Target, a predicted Fe-Mo cluster-binding protein of the NifX family from Sharpea (possibly one domain of it): MKIAVPFENENVYSDFGSAKQFKVYNIEDQSIKSTQILDTKGIKFGALAVLLNEHDVKLVLLDEVSKGSASALKTNGIQYEEHVTGNCDSCVKEYLSREE

Starting binder, a nanobody: QVQLQESGGGLVQAGGSLRLSCTYSGQTSSILLIGWFRQAPGKERETVATILMREGFTQYADAVKGRFTISRDNAKDTVYLEMNSLKPEDTAVYYCASFVYVGRGKFEINWGQGTQVTVSS

Modelled complex:
């Protein structure tokens, strides 16, 4: 499965809808197998849910998200957790340790 | 498939107003959202405003909040961008784009041809 995090300088970017990059984590057997940086190319708000769907993202760990963007994520079959802050890699590792 | 046609661009003085139209046709029931985007010379394309077609949620870039309004007219299959209090920095080619579900969890982005907006000081 793939997990994405709004990304800036190793940290979770606070506003999902305005993120310029996402760090995408490919997860197998409860471990990070690979990562990539996804440039949003000026796409914002609910349209980001479509971009993430194109990259097969199933979960976003994010800090803040608008009602419109959250609705778009849901429509695209993407789950999310709110109020996630700090180092992106650490956040994903912590998530994986909780879901075992 | 979805086709888009923009219109309503032009030359306007700072402080003036324009209304852009984006008429969509084809398999329109699968449109998740329509957005207005703009690209000034030498700059990256940026999102101006979006509208979720079913729920009606709108979002705006900070630079245009309070000045621009995105809306839709279902009877005319058209999304509008009403631009008020225009500034020279709003000068750009404006594009509409549709984000369309095409099955199997995949979406398609369809771009219009663009319409020029020029704001003189």
């Amino acid at each position: 499965m793939k997990i994405a995090v709004p990304f800036e300088n190793e940290n979770v970017y606070s506003d999902f809808g305005s993120a310029k990059q996402f760090k995408v984590y490919n997860i197998e057997d409860q471990s990070i197998k690979s990562t990539q940086i996804l440039d949003t190319k000026g796409i914002k708000f609910g349209a980001l849910a479509v971009l993430l769907n194109e990259h097969d993202v199933k979960l976003v760990l994010l800090d803040e998200v608008s009602k419109g963007s959250a609705s778009a994520l849901k429509t695209n079959g993407i789950q999310y957790e709110e109020h996630v802050t700090g180092n992106c890699d650490s956040c994903v590792k912590e998530y994986l340790s909780r879901e075992e | 498939q979805v086709q888009l046609q923009e219109s309503g661009g032009g030359l306007v003085q700072a402080g003036g107003s324009l209304r852009l139209s984006c008429t969509y046709s084809g398999q329109t029931s699968s449109i998740l959202l329509i957005g207005w985007f703009r690209q000034a010379p030498g700059k990256e394309r940026e999102t101006v405003a979006t509208i979720l077609m079913r729920e009606g949620f709108t979002q705006y870039a900070d630079a245009v909040k309070g000045r621009f309004t995105i809306s839709r007219d279902n009877a005319k299959d058209t999304v509008y961008l009403e631009m008020n209090s225009l500034k020279p920095e709003d000068t750009a080619v404006y594009y509409c784009a549709s984000f369309v579900y095409v099955g199997r969890g995949k979406f398609e982005i369809n771009w219009g041809q663009g319409t020029q907006v020029t704001v003189s000081s």

The target site combines helical residues, including Gly46, Ala47, Val50, Glu54, Gly68, Ala72, Thr75 and Asn76, with a loop running from Lys41 to Phe45. The nanobody meets it with all three CDRs and with framework Thr47, which hydrogen-bonds to the loop's backbone. Numbering is sequential along each chain and follows no antibody scheme.

All structures and changes in binding reported here are predicted, not measured. Each round is compared with the reference, the best design up to that point.

## Round 1

L52A shortens a CDR2 leucine resting on target Gly68, and G105D replaces a CDR3 glycine whose backbone hydrogen-bonds to target Asn53. The pair is predicted to reduce binding sharply and is dropped. No reliable complex emerges. Lost nonpolar surface or a less flexible CDR3 could be responsible.

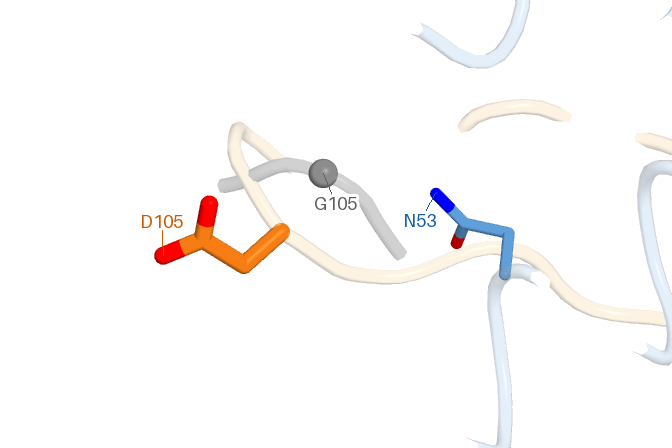
G105D near target Asn53, overlaid on the earlier pose, with old side chains in gray, new ones in orange and target residues in blue. Only one of the repeated predictions is pictured each time, with dashes for its possible hydrogen bonds; some don't hold up in repeat predictions, and the text doesn't count them.

## Round 2

E55D alters a CDR2 glutamate hydrogen-bonded to target Ser71, while K106R alters a CDR3 lysine in a salt bridge with target Asp56. The computed verdict is strongly destabilizing for binding, and the reference stands. The variant cannot be placed with confidence. Both charges are preserved, so side-chain reach or shape may matter.

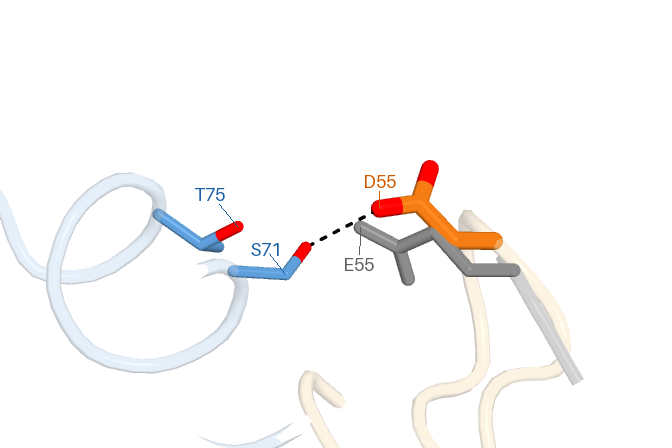
E55D with target Ser71 and Thr75.

## Round 3

T28I in CDR1 and V102P in CDR3 change residues that have no persistent contact with the target. Predicted affinity increases, and this variant becomes the reference.

Ile28 remains uninvolved, but Pro102 settles against target Asn76. Binder Tyr101 gains target Thr75, and binder Phe107 trades target Asn76 for Glu54. The polar links made by binder Gly105 and Lys106 disappear. Proline restricts the backbone and may hold CDR3 in a better-fitting shape, although its effect is not separated from that of T28I.

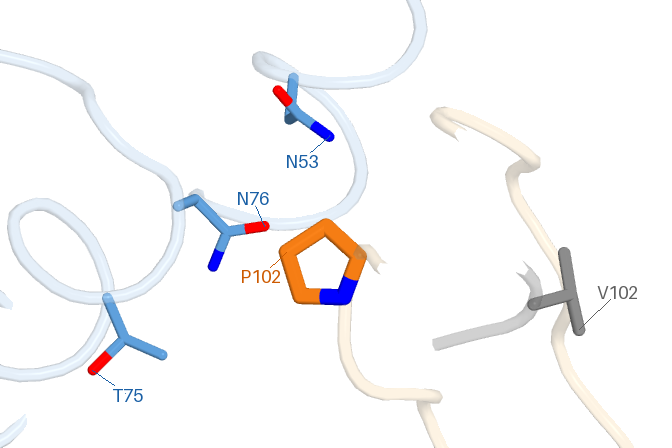
V102P with target Asn53, Thr75 and Asn76, the old binder overlaid on the new pose.

## Round 4

L33G removes a CDR1 side chain lying over target Gly46 and Ala47. F107R replaces a CDR3 ring that meets target Val50, Leu51 and Glu54. The mutations are predicted to reduce binding and are not kept.

Gly33 makes no lasting contact. Arg107 lies along target Glu54, hydrogen-bonds to the backbone of Asn53 and Glu54, and forms a salt bridge with Asp56, while binder Ile109 reaches target Ile43. These gains apparently fail to repay the lost hydrophobic packing.

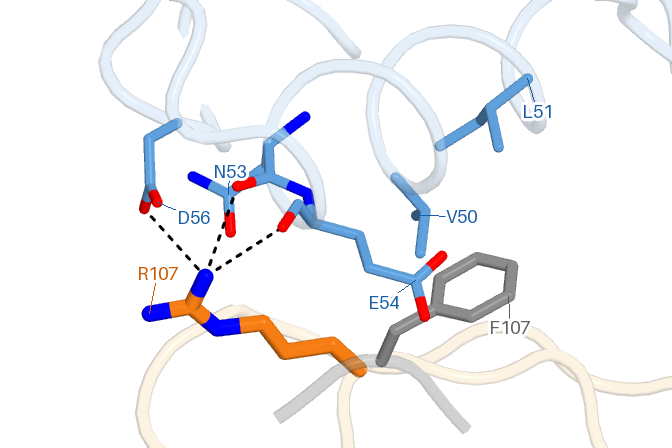
F107R with target Val50, Leu51, Asn53, Glu54 and Asp56.

## Round 5

L52I changes the leucine on target Gly68. In CDR3, F99H replaces a ring contacting target Ile43, Ala47 and Val50, and Y101S removes one beside target Thr75. The set is computed to be highly destabilizing for binding and is discarded. No trustworthy pose is found. Histidine and serine plausibly cover the target's nonpolar surface less well, but the branched isoleucine may also contribute.

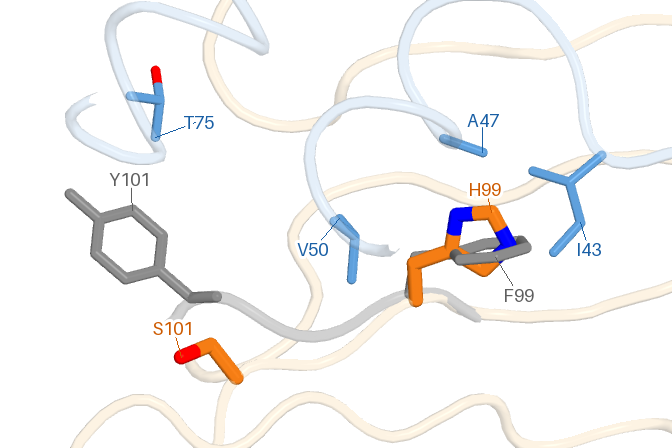
F99H and Y101S with target Ile43, Ala47, Val50 and Thr75, overlaid on the earlier pose.

## Round 6

L52M and F99L revisit the residues facing target Gly68 and the Ile43, Ala47 and Val50 patch. V100M lengthens a CDR3 residue that only grazes target Val50. Predicted affinity falls steeply, leaving the reference unchanged. The binding mode is unresolved. All three replacements are nonpolar, which suggests that hydrophobicity without the appropriate shape is insufficient.

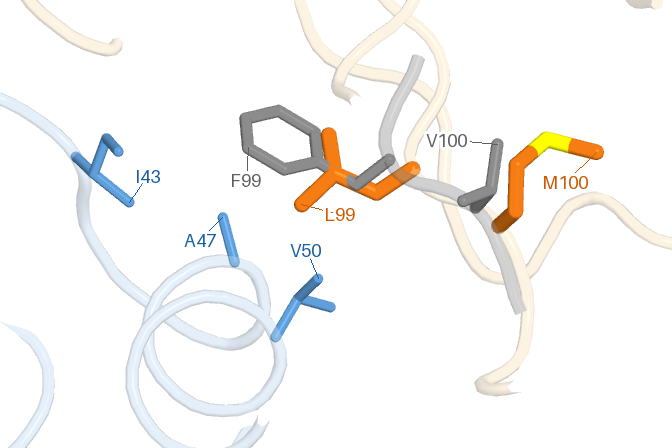
F99L and V100M with target Ile43, Ala47 and Val50.

## Round 7

L52G strips away the side chain on target Gly68, F57W enlarges a CDR2 ring against target Lys67, Gly68 and Ser71, and F99M replaces the ring over the Val50 patch. The prediction is much weaker binding, and none is retained. No credible complex forms in the model. A cavity, crowding or the loss of binder Phe99 could each explain this.

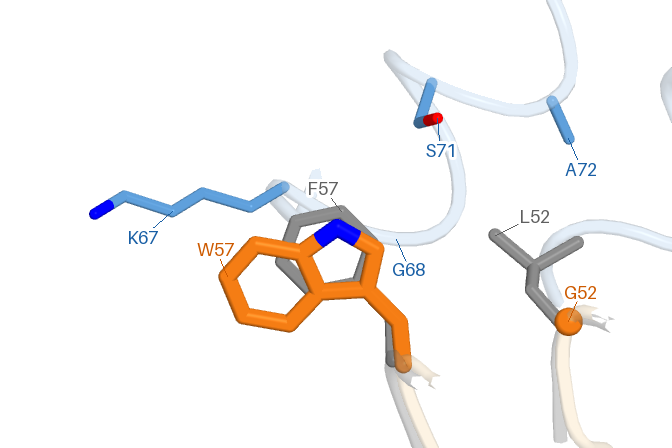
F57W and L52G with target Lys67, Gly68, Ser71 and Ala72.

## Round 8

L32F enlarges a CDR1 residue touching target Thr75, and T50R puts a long, charged side chain at a CDR2 position against target Phe45. The modelled effect on binding is strongly destabilizing, so the reference stays. The variant has no dependable pose. Arginine may be hard to accommodate beside the target's ring, though this round cannot separate the two mutations.

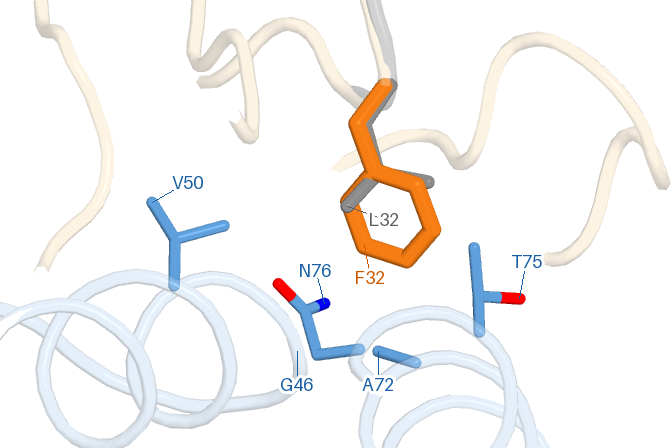
L32F with target Gly46, Val50, Ala72, Thr75 and Asn76, overlaid on the earlier pose.

## Round 9

L52Y adds a ring where leucine meets target Gly68, while F57I removes the ring against target Lys67, Gly68 and Ser71. Predicted affinity decreases greatly, and the pair is set aside. The pose is again uncertain. Smaller, similar and larger replacements for binder Leu52 have all accompanied large losses, hinting at a shape requirement, but none has come alone.

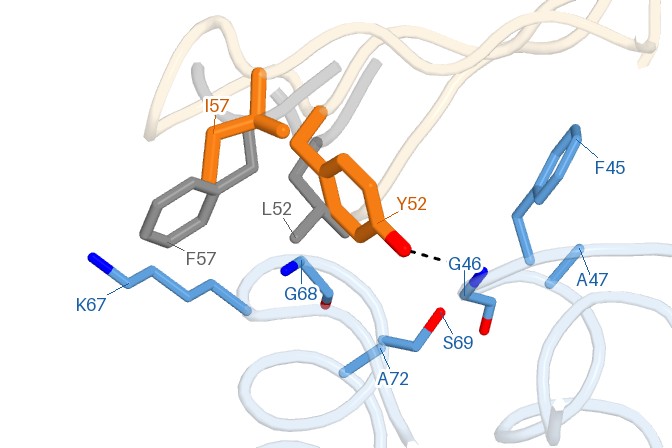
L52Y and F57I with target Phe45, Gly46, Ala47, Lys67, Gly68, Ser69 and Ala72.

## Round 10

L32F changes the leucine at target Thr75, L33I the leucine over target Gly46 and Ala47, and F57L the ring along target Lys67, Gly68 and Ser71. The combination is predicted to enhance binding and becomes the reference.

Phe32 spans target Val50, Ala72 and Thr75. Ile33 keeps target Gly46, and Leu57 keeps target Lys67 and Gly68. The wider reach of Phe32 across small helical side chains is a plausible source of the gain, though it is not isolated. Its acceptance here casts suspicion on T50R in round 8.

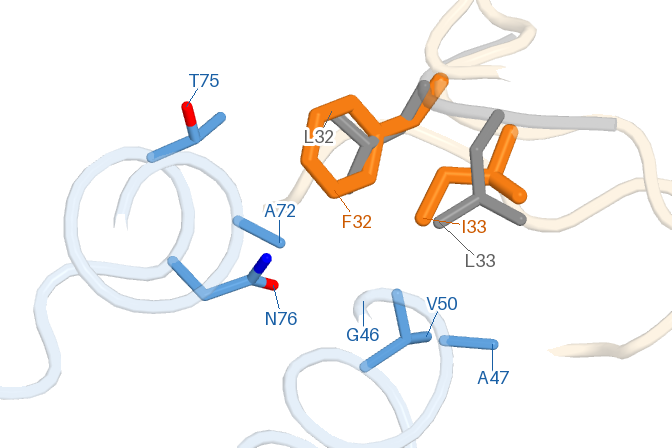
L32F and L33I with target Gly46, Ala47, Val50, Ala72, Thr75 and Asn76.

## Round 11

V100L extends the residue grazing target Val50, and Y101L replaces the tyrosine against target Thr75. The computed verdict is roughly neutral for binding, and the reference is kept. Leu100 and Leu101 only brush those same partners, while binder Phe99 renews its contact with target Ile43. The ring at position 101 appears not to be essential.

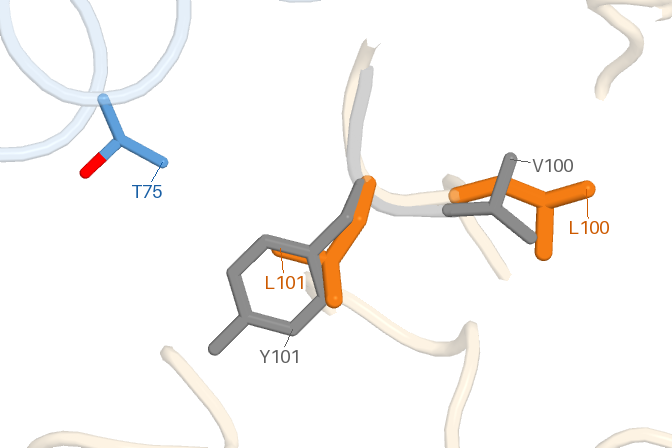
Y101L and V100L with target Thr75.

## Round 12

V100L, at the fringe of target Val50, is paired with E108P, which replaces a CDR3 glutamate lacking any regular target contact. Predicted affinity rises, and both mutations pass into the reference.

Leu100 remains marginal, but Pro108 rests against target Glu54. Binder Phe99 engages target Ile43, and binder Ile109 gains target Val50. CDR2 loosens, with Leu52 leaving target Gly68, and Glu55 and Gln59 losing hydrogen bonds to target Ser71 and Ser69. Given round 11, E108P is the likelier contributor. It may stiffen CDR3, and it removes a negative charge near an acidic target residue.

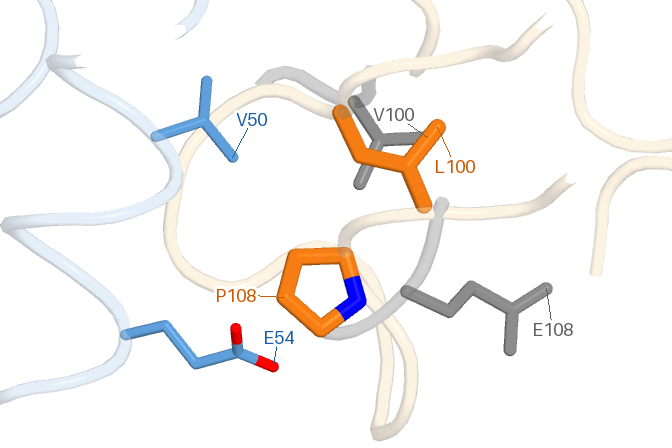
E108P and V100L with target Val50 and Glu54.

## Round 13

Q59L makes a CDR2 residue against target Phe45 nonpolar, and L100F enlarges the residue skimming target Val50. The pair is predicted to reduce binding and is not carried forward. Both new side chains keep much the same contacts, and binder Arg45 gains a hydrogen bond to the backbone of target Lys41. The contacts do not explain the decline.

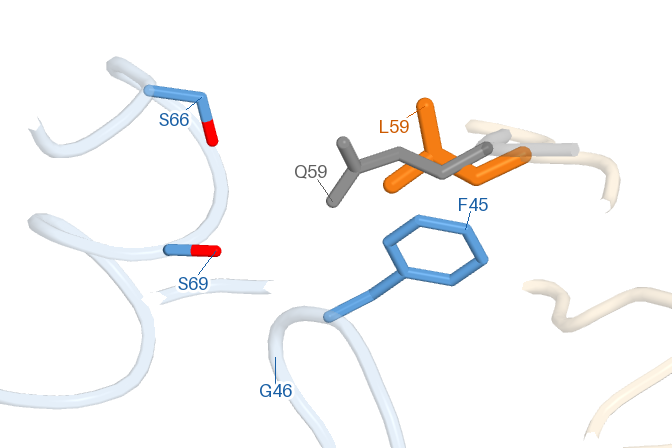
Q59L with target Phe45, Gly46, Ser66 and Ser69.

## Round 14

F32W enlarges the ring on target Val50, Ala72 and Thr75, while F99T removes the ring on target Ile43, Ala47 and Val50. The change is computed to destabilize binding severely, and the reference holds. No convincing pose is obtained. Threonine probably leaves the hydrophobic patch poorly covered, and tryptophan may be too large.

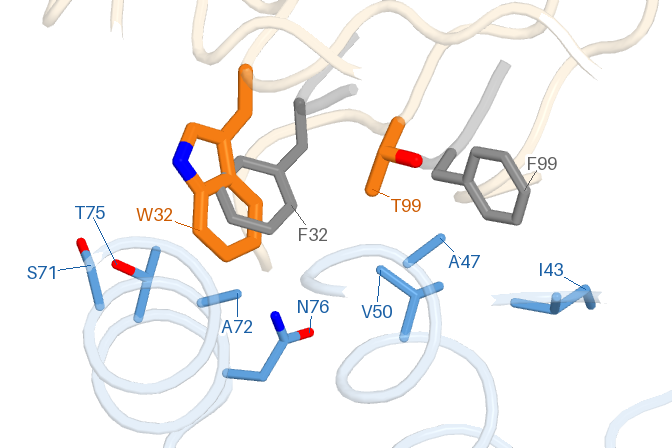
F32W and F99T with target Ile43, Ala47, Val50, Ser71, Ala72, Thr75 and Asn76.

## Round 15

P102T replaces the proline on target Asn76, and I109K puts a charge at a CDR3 position contacting target Val50 and Leu51. Predicted affinity drops markedly, and the variant is dropped.

Thr102 only skims target Asn53, Lys109 finds no regular partner, and binder Pro108 leaves target Glu54. Binder Glu55 and Leu57 regain target Ser71 and Lys67. A looser CDR3, lost nonpolar contact or both may account for the result.

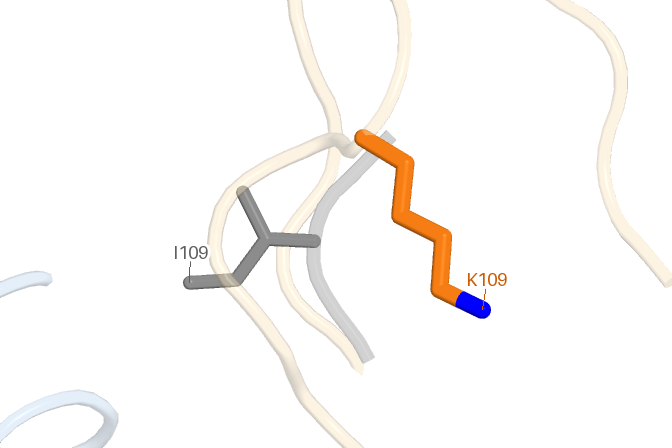
I109K, with the old binder overlaid on the new pose and no target residue close enough to draw.

## Round 16

T50D changes a threonine lightly touching target Lys44 and Phe45, and I109K again replaces the isoleucine on target Val50 and Leu51. Together they are predicted to do little to binding, so the reference remains.

Asp50 lies against target Phe45 and hydrogen-bonds to the backbone of Gly46, while Lys109 stays disengaged. Binder Leu52, Glu55 and Leu57 recover their contacts, but binder Ile33 loses target Ala47 and Pro108 loses target Glu54. Either T50D offsets a cost of I109K, or P102T causes most of the loss in round 15.

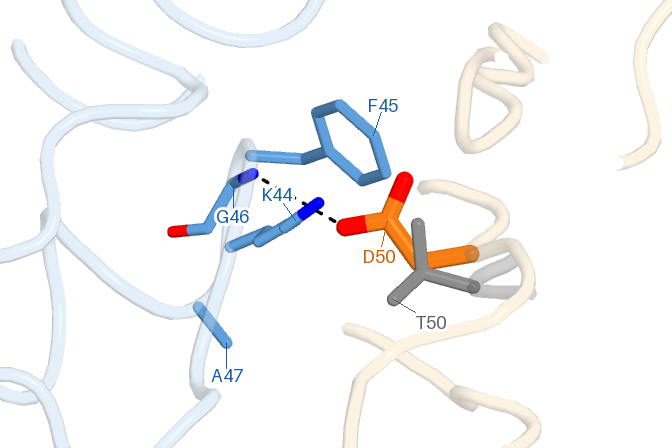
T50D with target Lys44, Phe45, Gly46 and Ala47.

## Round 17

L57R replaces a leucine just reaching target Gly68, and F99Y adds a hydroxyl to the ring on target Ile43, Ala47 and Val50. The computed verdict is strongly destabilizing for binding, and neither is kept.

The pose shifts. Arg57 lies against target Gly68, Tyr99 keeps target Ala47 and Val50 but loses Ile43, and binder Thr47 loses its hydrogen bond to the backbone of target Lys44. The hydroxyl may fit poorly in this nonpolar patch, although arginine could also drive the movement.

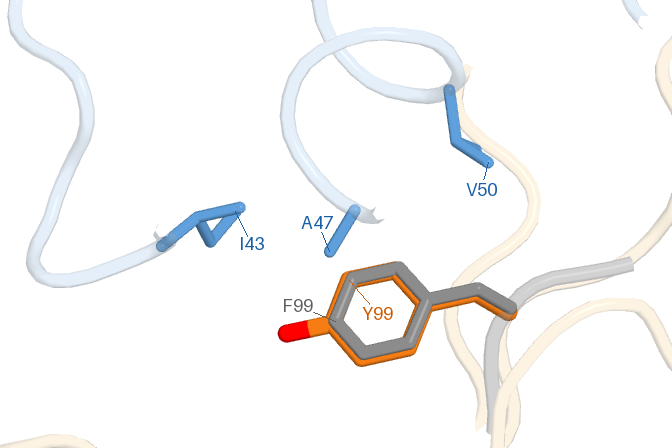
F99Y with target Ile43, Ala47 and Val50.

## The resulting design

The best design is the round 12 variant, which carries T28I, L32F, L33I, F57L, V100L, V102P and E108P. Its interface is modelled with confidence, and it is predicted to bind far better than the starting nanobody.

Final sequence: QVQLQESGGGLVQAGGSLRLSCTYSGQISSIFIIGWFRQAPGKERETVATILMREGLTQYADAVKGRFTISRDNAKDTVYLEMNSLKPEDTAVYYCASFLYPGRGKFPINWGQGTQVTVSS

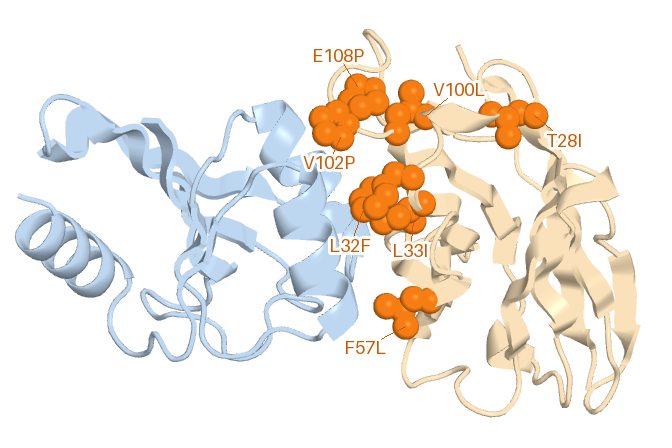
The final complex, with the target in pale blue, the binder in pale orange and side chains that differ from the start as orange spheres.

The predictions favor close nonpolar coverage of the target surface around Val50. Binder Phe99 covers target Ile43, Ala47 and Val50, and every variant replacing it fares much worse, though always with other mutations present. Binder Phe32 spans target Val50, Ala72 and Thr75, while aliphatic residues at binder positions 33 and 109 cover target Gly46 and Ala47, and Val50 and Leu51, respectively. Prolines at binder positions 102 and 108 meet target Asn76 and Glu54, and each arrives with a predicted gain.

At the target loop, the favored design keeps binder Thr47 hydrogen-bonded to the backbone of Gly42 and Lys44, with binder Phe37 against target Ile43 and binder Gln59 against target Phe45. Leucine is tolerated at binder positions 100 and 101, and the starting salt bridge to target Asp56 appears dispensable.

With the caveat that no mutation is tested alone, the predictions argue against replacing binder Phe99 or Pro102, placing arginine at binder position 50, or trading hydrophobic packing for polar contacts at binder positions 33 and 107. Binder Leu52 is also safest left unchanged, even though its target contact fades in the final design.